Mutating a minibinder against a DUF892 family protein

The target, a DUF892 family protein from Paraflavitalea soli: MQEMAAKQEDDLMLFFNNALKKMYWAEKNIERLLDQMHVEAFSINLKNTIEIHQLQTRRHIQRLEQVFKERELKPEGRFCEALKGLLNDAMVGFSDTVRKTRIRDVAISTCLLKITHYEMATYTMLIHMAQAIGWHAIVDLLHQNLAEEKEIVTELDRRPY

The starting binder: SARERYLARARRDFLRGLREIFADNDAARADPDLGEADKAAADDEFQDRLFGLLEEYRRLQDR

Folding the sequences together gives this model.
């Protein structure tokens, strides 16, 4: 019983570490995507939302690096198939729309909304694992990232196409 | 028109490049002879190629 519970916690820690690395890789890619989307966006309201998102993503990366430090792990990314798929869909959408138009802004907003919900789901899962293990400082860092993702969803909802 | 044919070619080239970038990364990740460091380098290259392709497509559309 006690040996089984200790093994289950070790497995949960491995799952957490792997998910953390995938989220780190994802945030680095999202940072670059946001830079490109800022150039591509037409409306001032969408550009302003992207600027907020850019700043928050930089903070998310910094907090994830602090999580790595708390875990005594080197900050390194691991490939995320889910984000790779979202990037592909975004690039196809860009090929199908004309730059600096309202329809391109719809494609950008759709991509950002999907990405933000992916991030919310991932941060929620990381928080649950950290809570189950008892890593309270890590929970606090991840909650800040999750709260900021929820703010972006609110901003996207204020700007209907 | 000449403009429409130009943009159609640019779009085809972009989609071909996209498929090549994804296929190259898939192959690297599936390669049993690549260690984890080499796979990580391939993932970094994937990132650079992807965003470089998008930037080039944007420049062609601006012509």
């Amino acid at each position: 019983m006690q040996e089984m519970a200790a093994k289950q916690e070790d497995d949960l820690m491995l799952f957490f570490n792997n998910a953390l690395k995938k989220m780190y890789w994802a945030e680095k890619n999202i940072e670059r995507l946001l830079d490109q989307m800022h150039v591509e966006a037409f409306s001032i309201n969408l550009k302003n939302t992207i600027e907020i998102h850019q700043l928050q993503t930089r903070r998310h990366i910094q907090r994830l690096e602090q999580v790595f430090k708390e875990r005594e792990l080197k900050p390194e990314g691991r490939f995320c198939e889910a984000l790779k798929g979202l990037l592909n869909d975004a690039m196809v959408g860009f090929s199908d729309t004309v730059r600096k138009t309202r329809i391109r802004d719809v494609a950008i907003s759709t991509c950002l909304l999907k990405i933000t919900h992916y991030e919310m789901a991932t941060y929620t899962m990381l928080i649950h694992m950290a809570q189950a293990i008892g890593w309270h400082a890590i929970v606090d860092l991840l909650h800040q990232n999750l709260a900021e993702e929820k703010e972006i969803v609110t901003e996207l909802d204020r700007r209907p196409y | 028109s000449a403009r429409e044919r130009y943009l159609a070619r640019a779009r085809r080239d972009f989609l071909r490049g996209l498929r090549e970038i994804f296929a190259d990364n898939d192959a690297a990740r599936a390669d049993p002879d690549l260690g984890e460091a080499d796979k990580a380098a391939a993932d970094d290259e994937f990132q650079d190629r992807l965003f470089g392709l998008l930037e080039e497509y944007r420049r062609l559309q601006d012509r």

Nothing here is measured in a lab; every structure and outcome is a computed prediction.

1. What happens to binding if we mutate the binder's Arg11 to Lys? Very little, the prediction says. Lysine keeps this first-helix position's salt bridge to the target's Asp96 and its packing on Ser95, so the lost hydrogen bond to the Ser95 backbone seems dispensable. We keep the starting design.

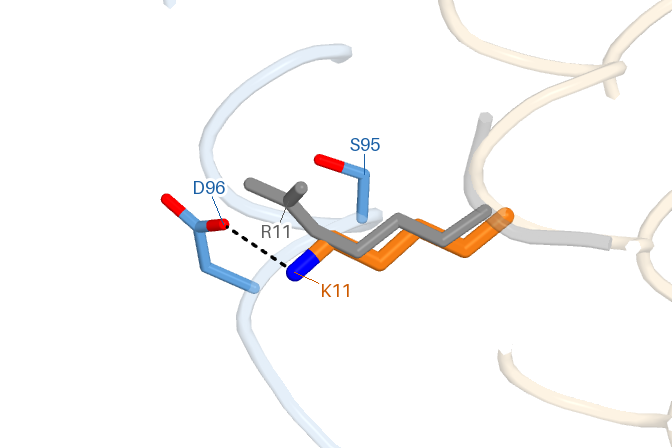
Arg11 to Lys beside Ser95 and Asp96, with the old side chain gray, the new one orange and target residues blue. Each close-up shows one of several predicted models, with close polar atoms joined by dashes; only those that persist from model to model count as bonds in the text.

2. Do Phe51 to Pro and Leu54 to Tyr strengthen or weaken the complex? They are predicted to weaken it. In the second helix, Phe51 lies against the target's Arg32 and Leu33, and Leu54 against Gln36, Met91 and Phe94. The variant cannot be placed reliably; proline may disrupt the helix, or tyrosine crowd the site.

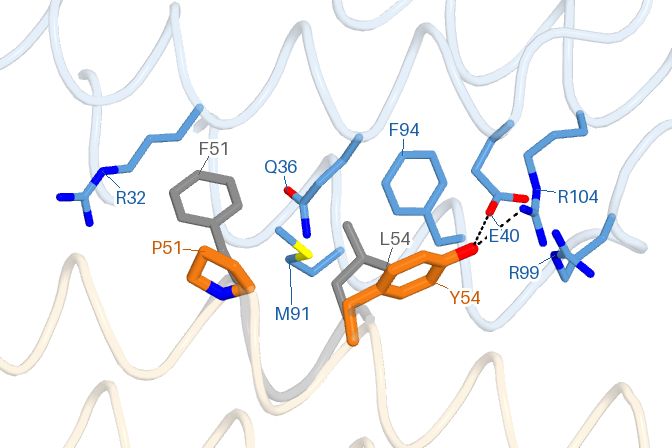
Phe51 to Pro and Leu54 to Tyr, with target residues including Arg32, Gln36, Met91 and Phe94.

3. Are Asn25 to Trp and Tyr57 to Ser harmful or helpful? Neither, as modelled, so we leave them out. The new tryptophan trades a hydrogen bond to the target's Lys84 for packing on its Trp25, Phe79 and Lys84. Serine loses tyrosine's contact with Ser95, and the binder's Phe46 loses some packing too. Gains and losses may cancel.

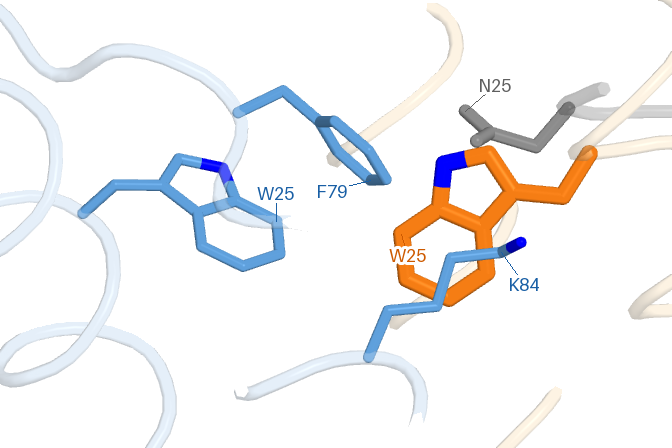
The binder's Asn25 to Trp, near the target's Trp25, Phe79 and Lys84.

4. Would Leu18 to His, Arg29 to Asp, Asp43 to Trp and Gln61 to Tyr help or hurt? We expect them to hurt. Originally Leu18 touches the target's Met91, Arg29 and Asp43 flank its Phe79, and Gln61 meets its Arg99. With four mutations and no dependable bound structure, we cannot assign blame.

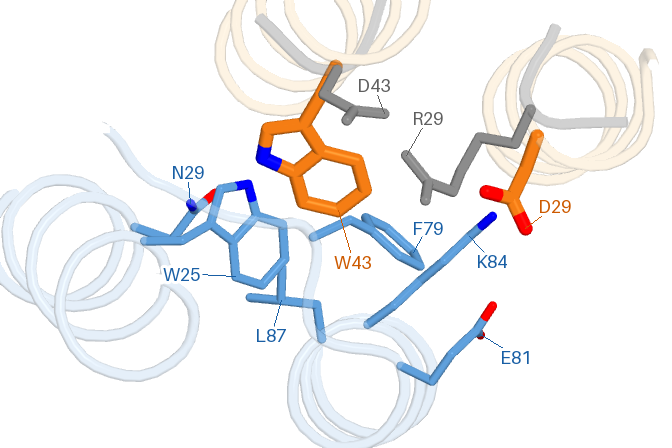
Asp43 to Trp and Arg29 to Asp, with target residues including Phe79 and Glu81.

5. What happens with Leu18 to Tyr and Phe22 to Leu? Predicted binding gets much weaker. These first-helix neighbors normally cover the target's Met91, Lys84 and Asn88. The new arrangement is uncertain, but one side chain grows and turns more polar while the other loses its ring, and either could spoil the fit.

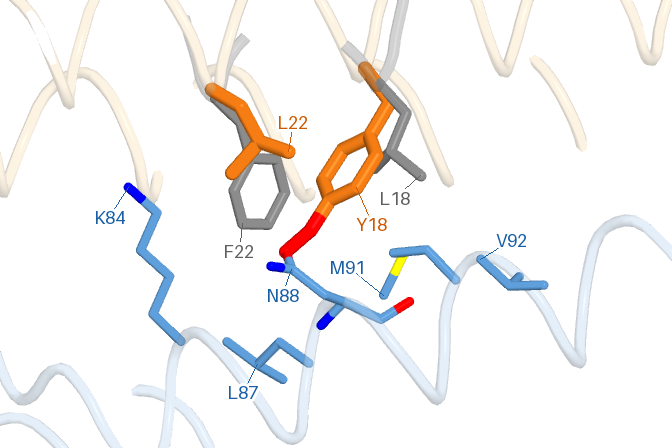
Leu18 to Tyr and Phe22 to Leu, with target residues including Lys84, Asn88 and Met91.

6. Do Leu50 to Trp and Gln61 to Asp strengthen or weaken the complex? They weaken it greatly in the prediction, and no convincing placement emerges. Leu50 nestles against the target's hydrophobic Leu87 and Met91, where tryptophan may be too large. Shortening Gln61, which rests on the target's Arg99, could also contribute.

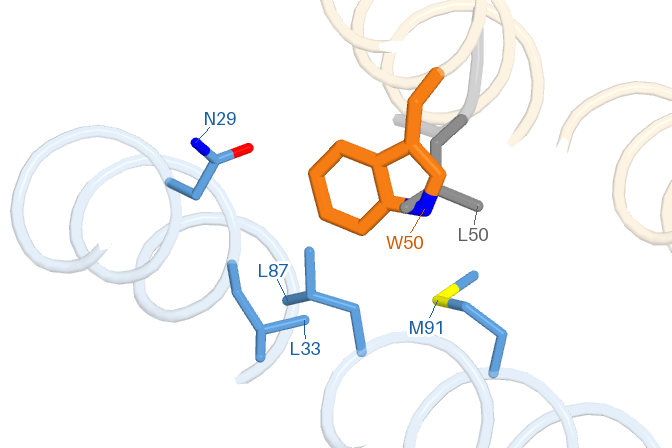
Leu50 to Trp among the target's Asn29, Leu33, Leu87 and Met91.

7. Are Asn25 to Glu and Phe51 to Trp harmful or helpful? Harmful, by computation. Glutamate might in principle pair with the target's Lys84, to which Asn25 hydrogen-bonds, while tryptophan needs more room than phenylalanine beside Arg32 and Leu33. The modelled complex is too uncertain to show which fails.

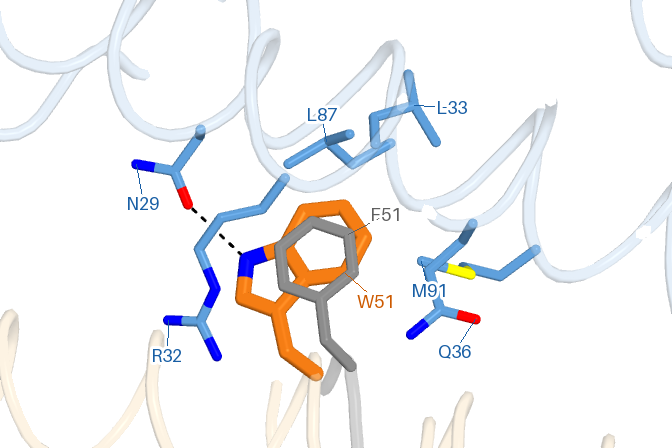
Phe51 to Trp, with target residues including Arg32, Leu33 and Met91.

8. Would Phe46 to Asp and Gln47 to Trp help or hurt? Neither, in the model, and we keep neither. Aspartate gives up the second helix's ring contacts with the target's Trp25, Phe79 and Lys84. But where glutamine meets only Asn29, tryptophan also reaches Trp25, Leu83 and Leu87, so one aromatic ring may stand in for its neighbor.

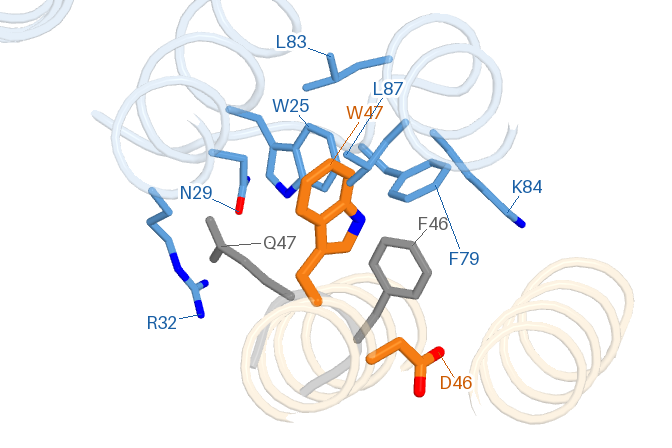
Gln47 to Trp and Phe46 to Asp, with target residues including Trp25, Asn29, Leu83 and Leu87.

9. What happens if we make Gln47 to Ala and Leu54 to Ala? Predicted binding improves, and this becomes the best design so far. Ala47 only grazes the target's Asn29 and Arg32, while Ala54 retains Met91 but lets go of Gln36 and Phe94. Lost contacts hardly explain a gain; perhaps the shorter side chains let the second helix settle better.

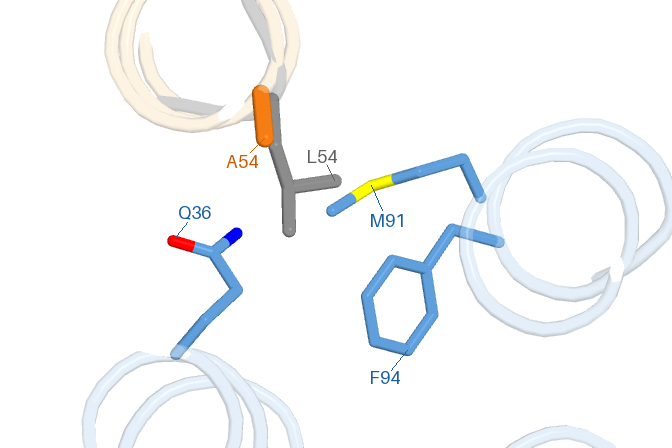
Leu54 to Ala beside the target's Gln36, Met91 and Phe94.

10. Do Arg11 to Lys, Phe46 to Pro, Arg58 to Lys and Asp62 to Arg strengthen or weaken the complex? We predict a far weaker complex, with no trustworthy geometry. Lys11 is tolerated in step 1, so suspicion falls elsewhere: proline interrupts the second helix, and Arg62 replaces a salt bridge to the target's Arg99 with a like charge.

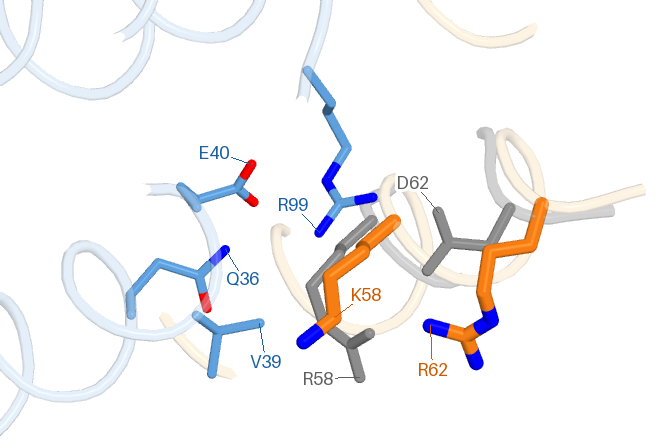
Arg58 to Lys and Asp62 to Arg, laid onto the earlier design's pose, near the target's Gln36, Val39, Glu40 and Arg99.

11. Is Gln61 to Glu harmful or helpful? It is predicted to be roughly neutral, so glutamine stays. Near the binder's C-terminus, glutamate still rests on the target's Arg99 and adds a salt bridge to Arg104. Lost packing of the binder's Leu15 on Ser95 and Arg58 on Glu40 may offset that.

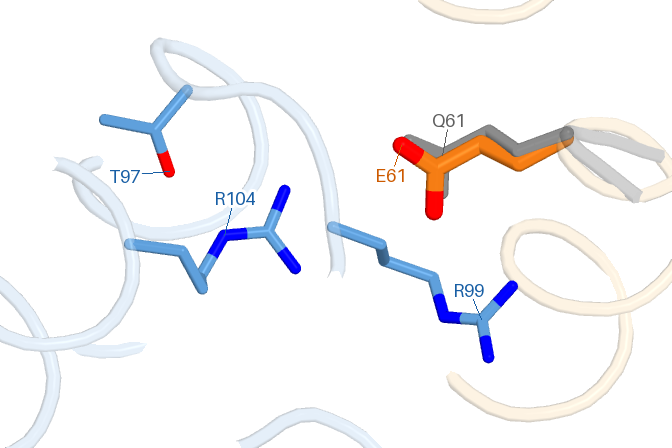
Gln61 to Glu near the target's Thr97, Arg99 and Arg104.

12. Would Ala47 to Leu help or hurt? It hurts, the model suggests. Leucine presses on the target's Trp25 and Asn29, yet the binder's distant Leu15 slips off Ser95, perhaps because the binder shifts. Size alone cannot be the explanation, since tryptophan is tolerated here alongside Asp46.

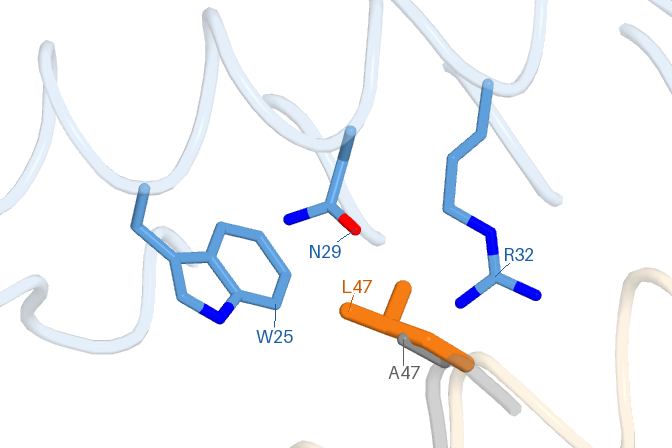
Ala47 to Leu beside the target's Trp25, Asn29 and Arg32.

13. What happens with Leu18 to Phe, Asp43 to Leu, Phe46 to Met and Ala54 to Met? Expected binding drops sharply. Binder positions 18 and 54 both face the target's Met91, so enlarging both may crowd it, while the other two disturb the contact with Phe79. Without a credible bound structure, these remain guesses.

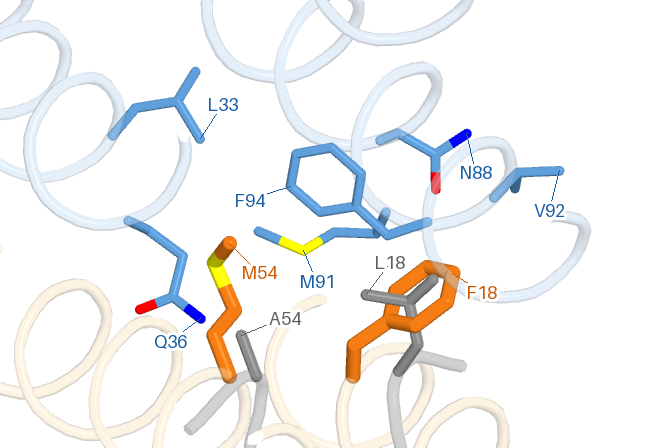
Ala54 to Met and Leu18 to Phe, with target residues including Met91, Val92 and Phe94.

14. Does Phe46 to Val strengthen or weaken the complex? It weakens the modelled complex. Valine touches the target's Trp25 but no longer reaches Phe79 or Lys84, and the binder's Asn25 loses its hydrogen bond to Lys84, although its Asp43 gains new ones. Unlike in step 8, no neighboring tryptophan is there to compensate.

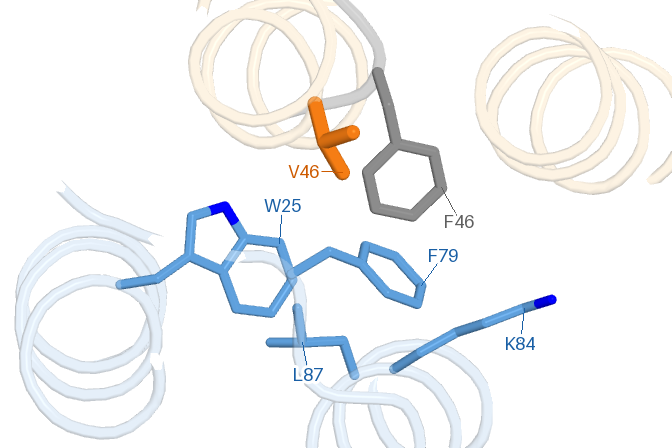
Phe46 to Val among the target's Trp25, Phe79, Lys84 and Leu87.

15. Are Arg11 to Lys, Asn25 to His, Arg58 to Gln and Gln61 to Glu harmful or helpful? They are computed to be helpful, and all four join the best design so far. Lys11 still pairs with the target's Asp96, His25 adds packing on Lys84 while keeping the hydrogen bond, and Glu61 bridges to Arg104. Gln58 hydrogen-bonds to Glu40 and removes a positive charge next to Arg99. Lys11 and Glu61 are each neutral alone, which suggests His25, Gln58 or the combination matters.

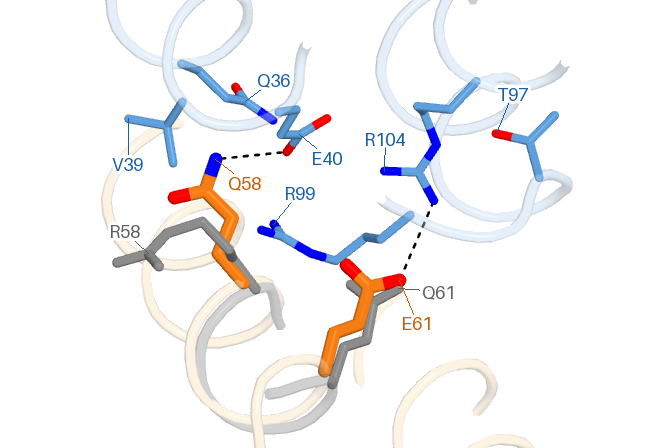
Arg58 to Gln and Gln61 to Glu, with target residues including Glu40, Arg99 and Arg104.

16. Would Phe51 to Tyr help or hurt? The prediction says hurt. Tyrosine keeps the ring's packing on the target's Arg32, Leu33 and Met91, and even hydrogen-bonds to the side chain and backbone of Asn29. Those bonds may not repay the cost of taking a hydroxyl out of water into a snug, partly hydrophobic site.

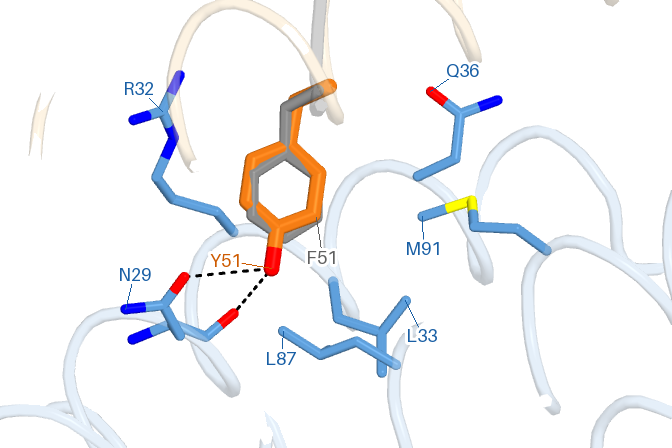
Phe51 to Tyr, with target residues including Asn29, Arg32, Leu33 and Met91.

17. What happens if we go with Phe51 to Leu? Predicted binding becomes far weaker. Of phenylalanine's partners on the target, Asn29, Arg32, Leu33 and Met91, leucine holds only Arg32. Being hydrophobic is apparently not enough; this site seems to need the ring's reach and shape.

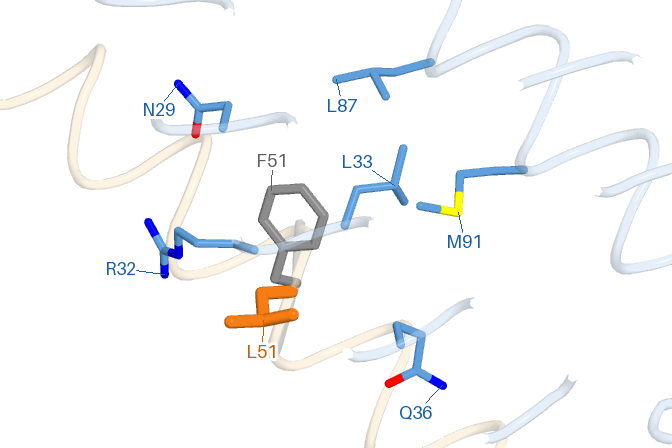
Phe51 to Leu, with target residues including Arg32, Leu33 and Met91.

18. Do Leu18 to Pro and Glu61 to Leu strengthen or weaken the complex? They weaken it severely, as computed, leaving its structure in doubt. Proline probably distorts the first helix where it meets the target's Met91, and leucine cannot form glutamate's salt bridge to Arg104.

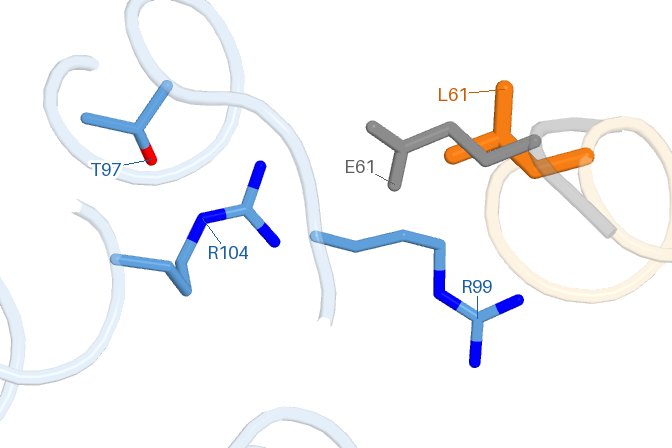
Glu61 to Leu near the target's Thr97, Arg99 and Arg104.

19. Is Phe22 to Tyr harmful or helpful? Helpful in the prediction, and we keep it. The ring still lies on the target's Lys84 and Asn88, and the residue now hydrogen-bonds to the backbone of both. In contrast to position 51, the hydroxyl seems to find partners without straining the fit.

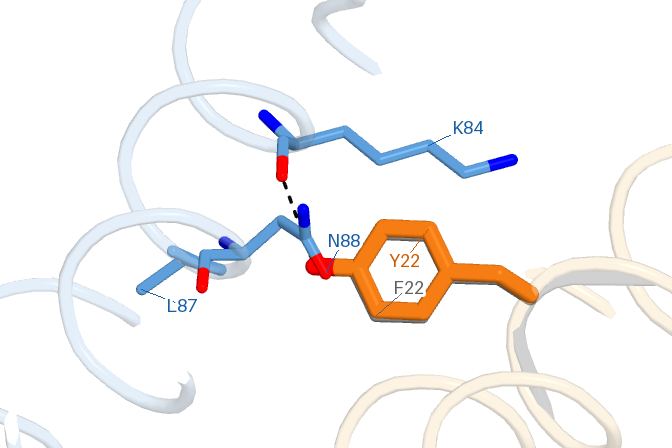
Phe22 to Tyr beside the target's Lys84, Leu87 and Asn88.

The best design overall combines steps 9, 15 and 19, and is predicted with a confident interface to bind far better than the start: SARERYLARAKRDFLRGLREIYADHDAARADPDLGEADKAAADDEFADRLFGLAEEYQRLEDR

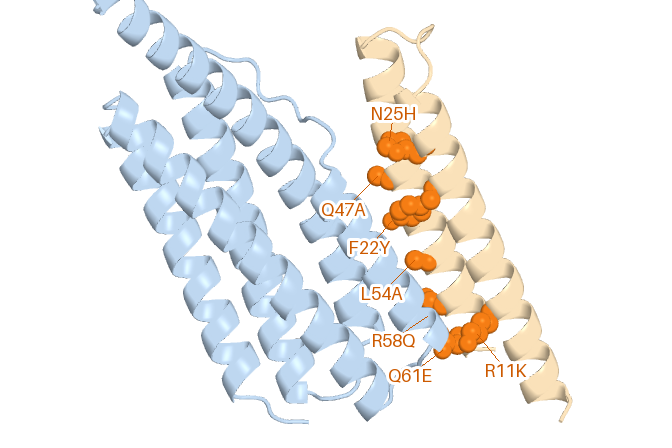
The final complex, target pale blue and binder pale orange, with side chains that differ from the start as orange spheres.

So what does this target want? The predictions favor a hydrophobic center around its Met91, supplied by the binder's Phe14, Leu18, Leu50 and Phe51, with small alanines at 47 and 54 as a pair. Binder position 51 prefers phenylalanine over tyrosine or leucine, position 22 prefers tyrosine against the target's Lys84 and Asn88, and the target's Trp25 seems to want an aromatic neighbor such as Phe46.

Around that center, the favored design matches charges, binder to target: Lys11 with Asp96, Asp26 with Lys84, Asp48 with Arg32, Glu61 with Arg104 and Asp62 with Arg99. His25 adds a hydrogen bond to the target's Lys84, and Gln58 is uncharged beside its Arg99. The predictions argue against helix prolines, extra bulk around the target's Met91 and positive charge near its Arg99, though these warnings come from combined mutations. An added contact, on its own, does not guarantee better predicted binding.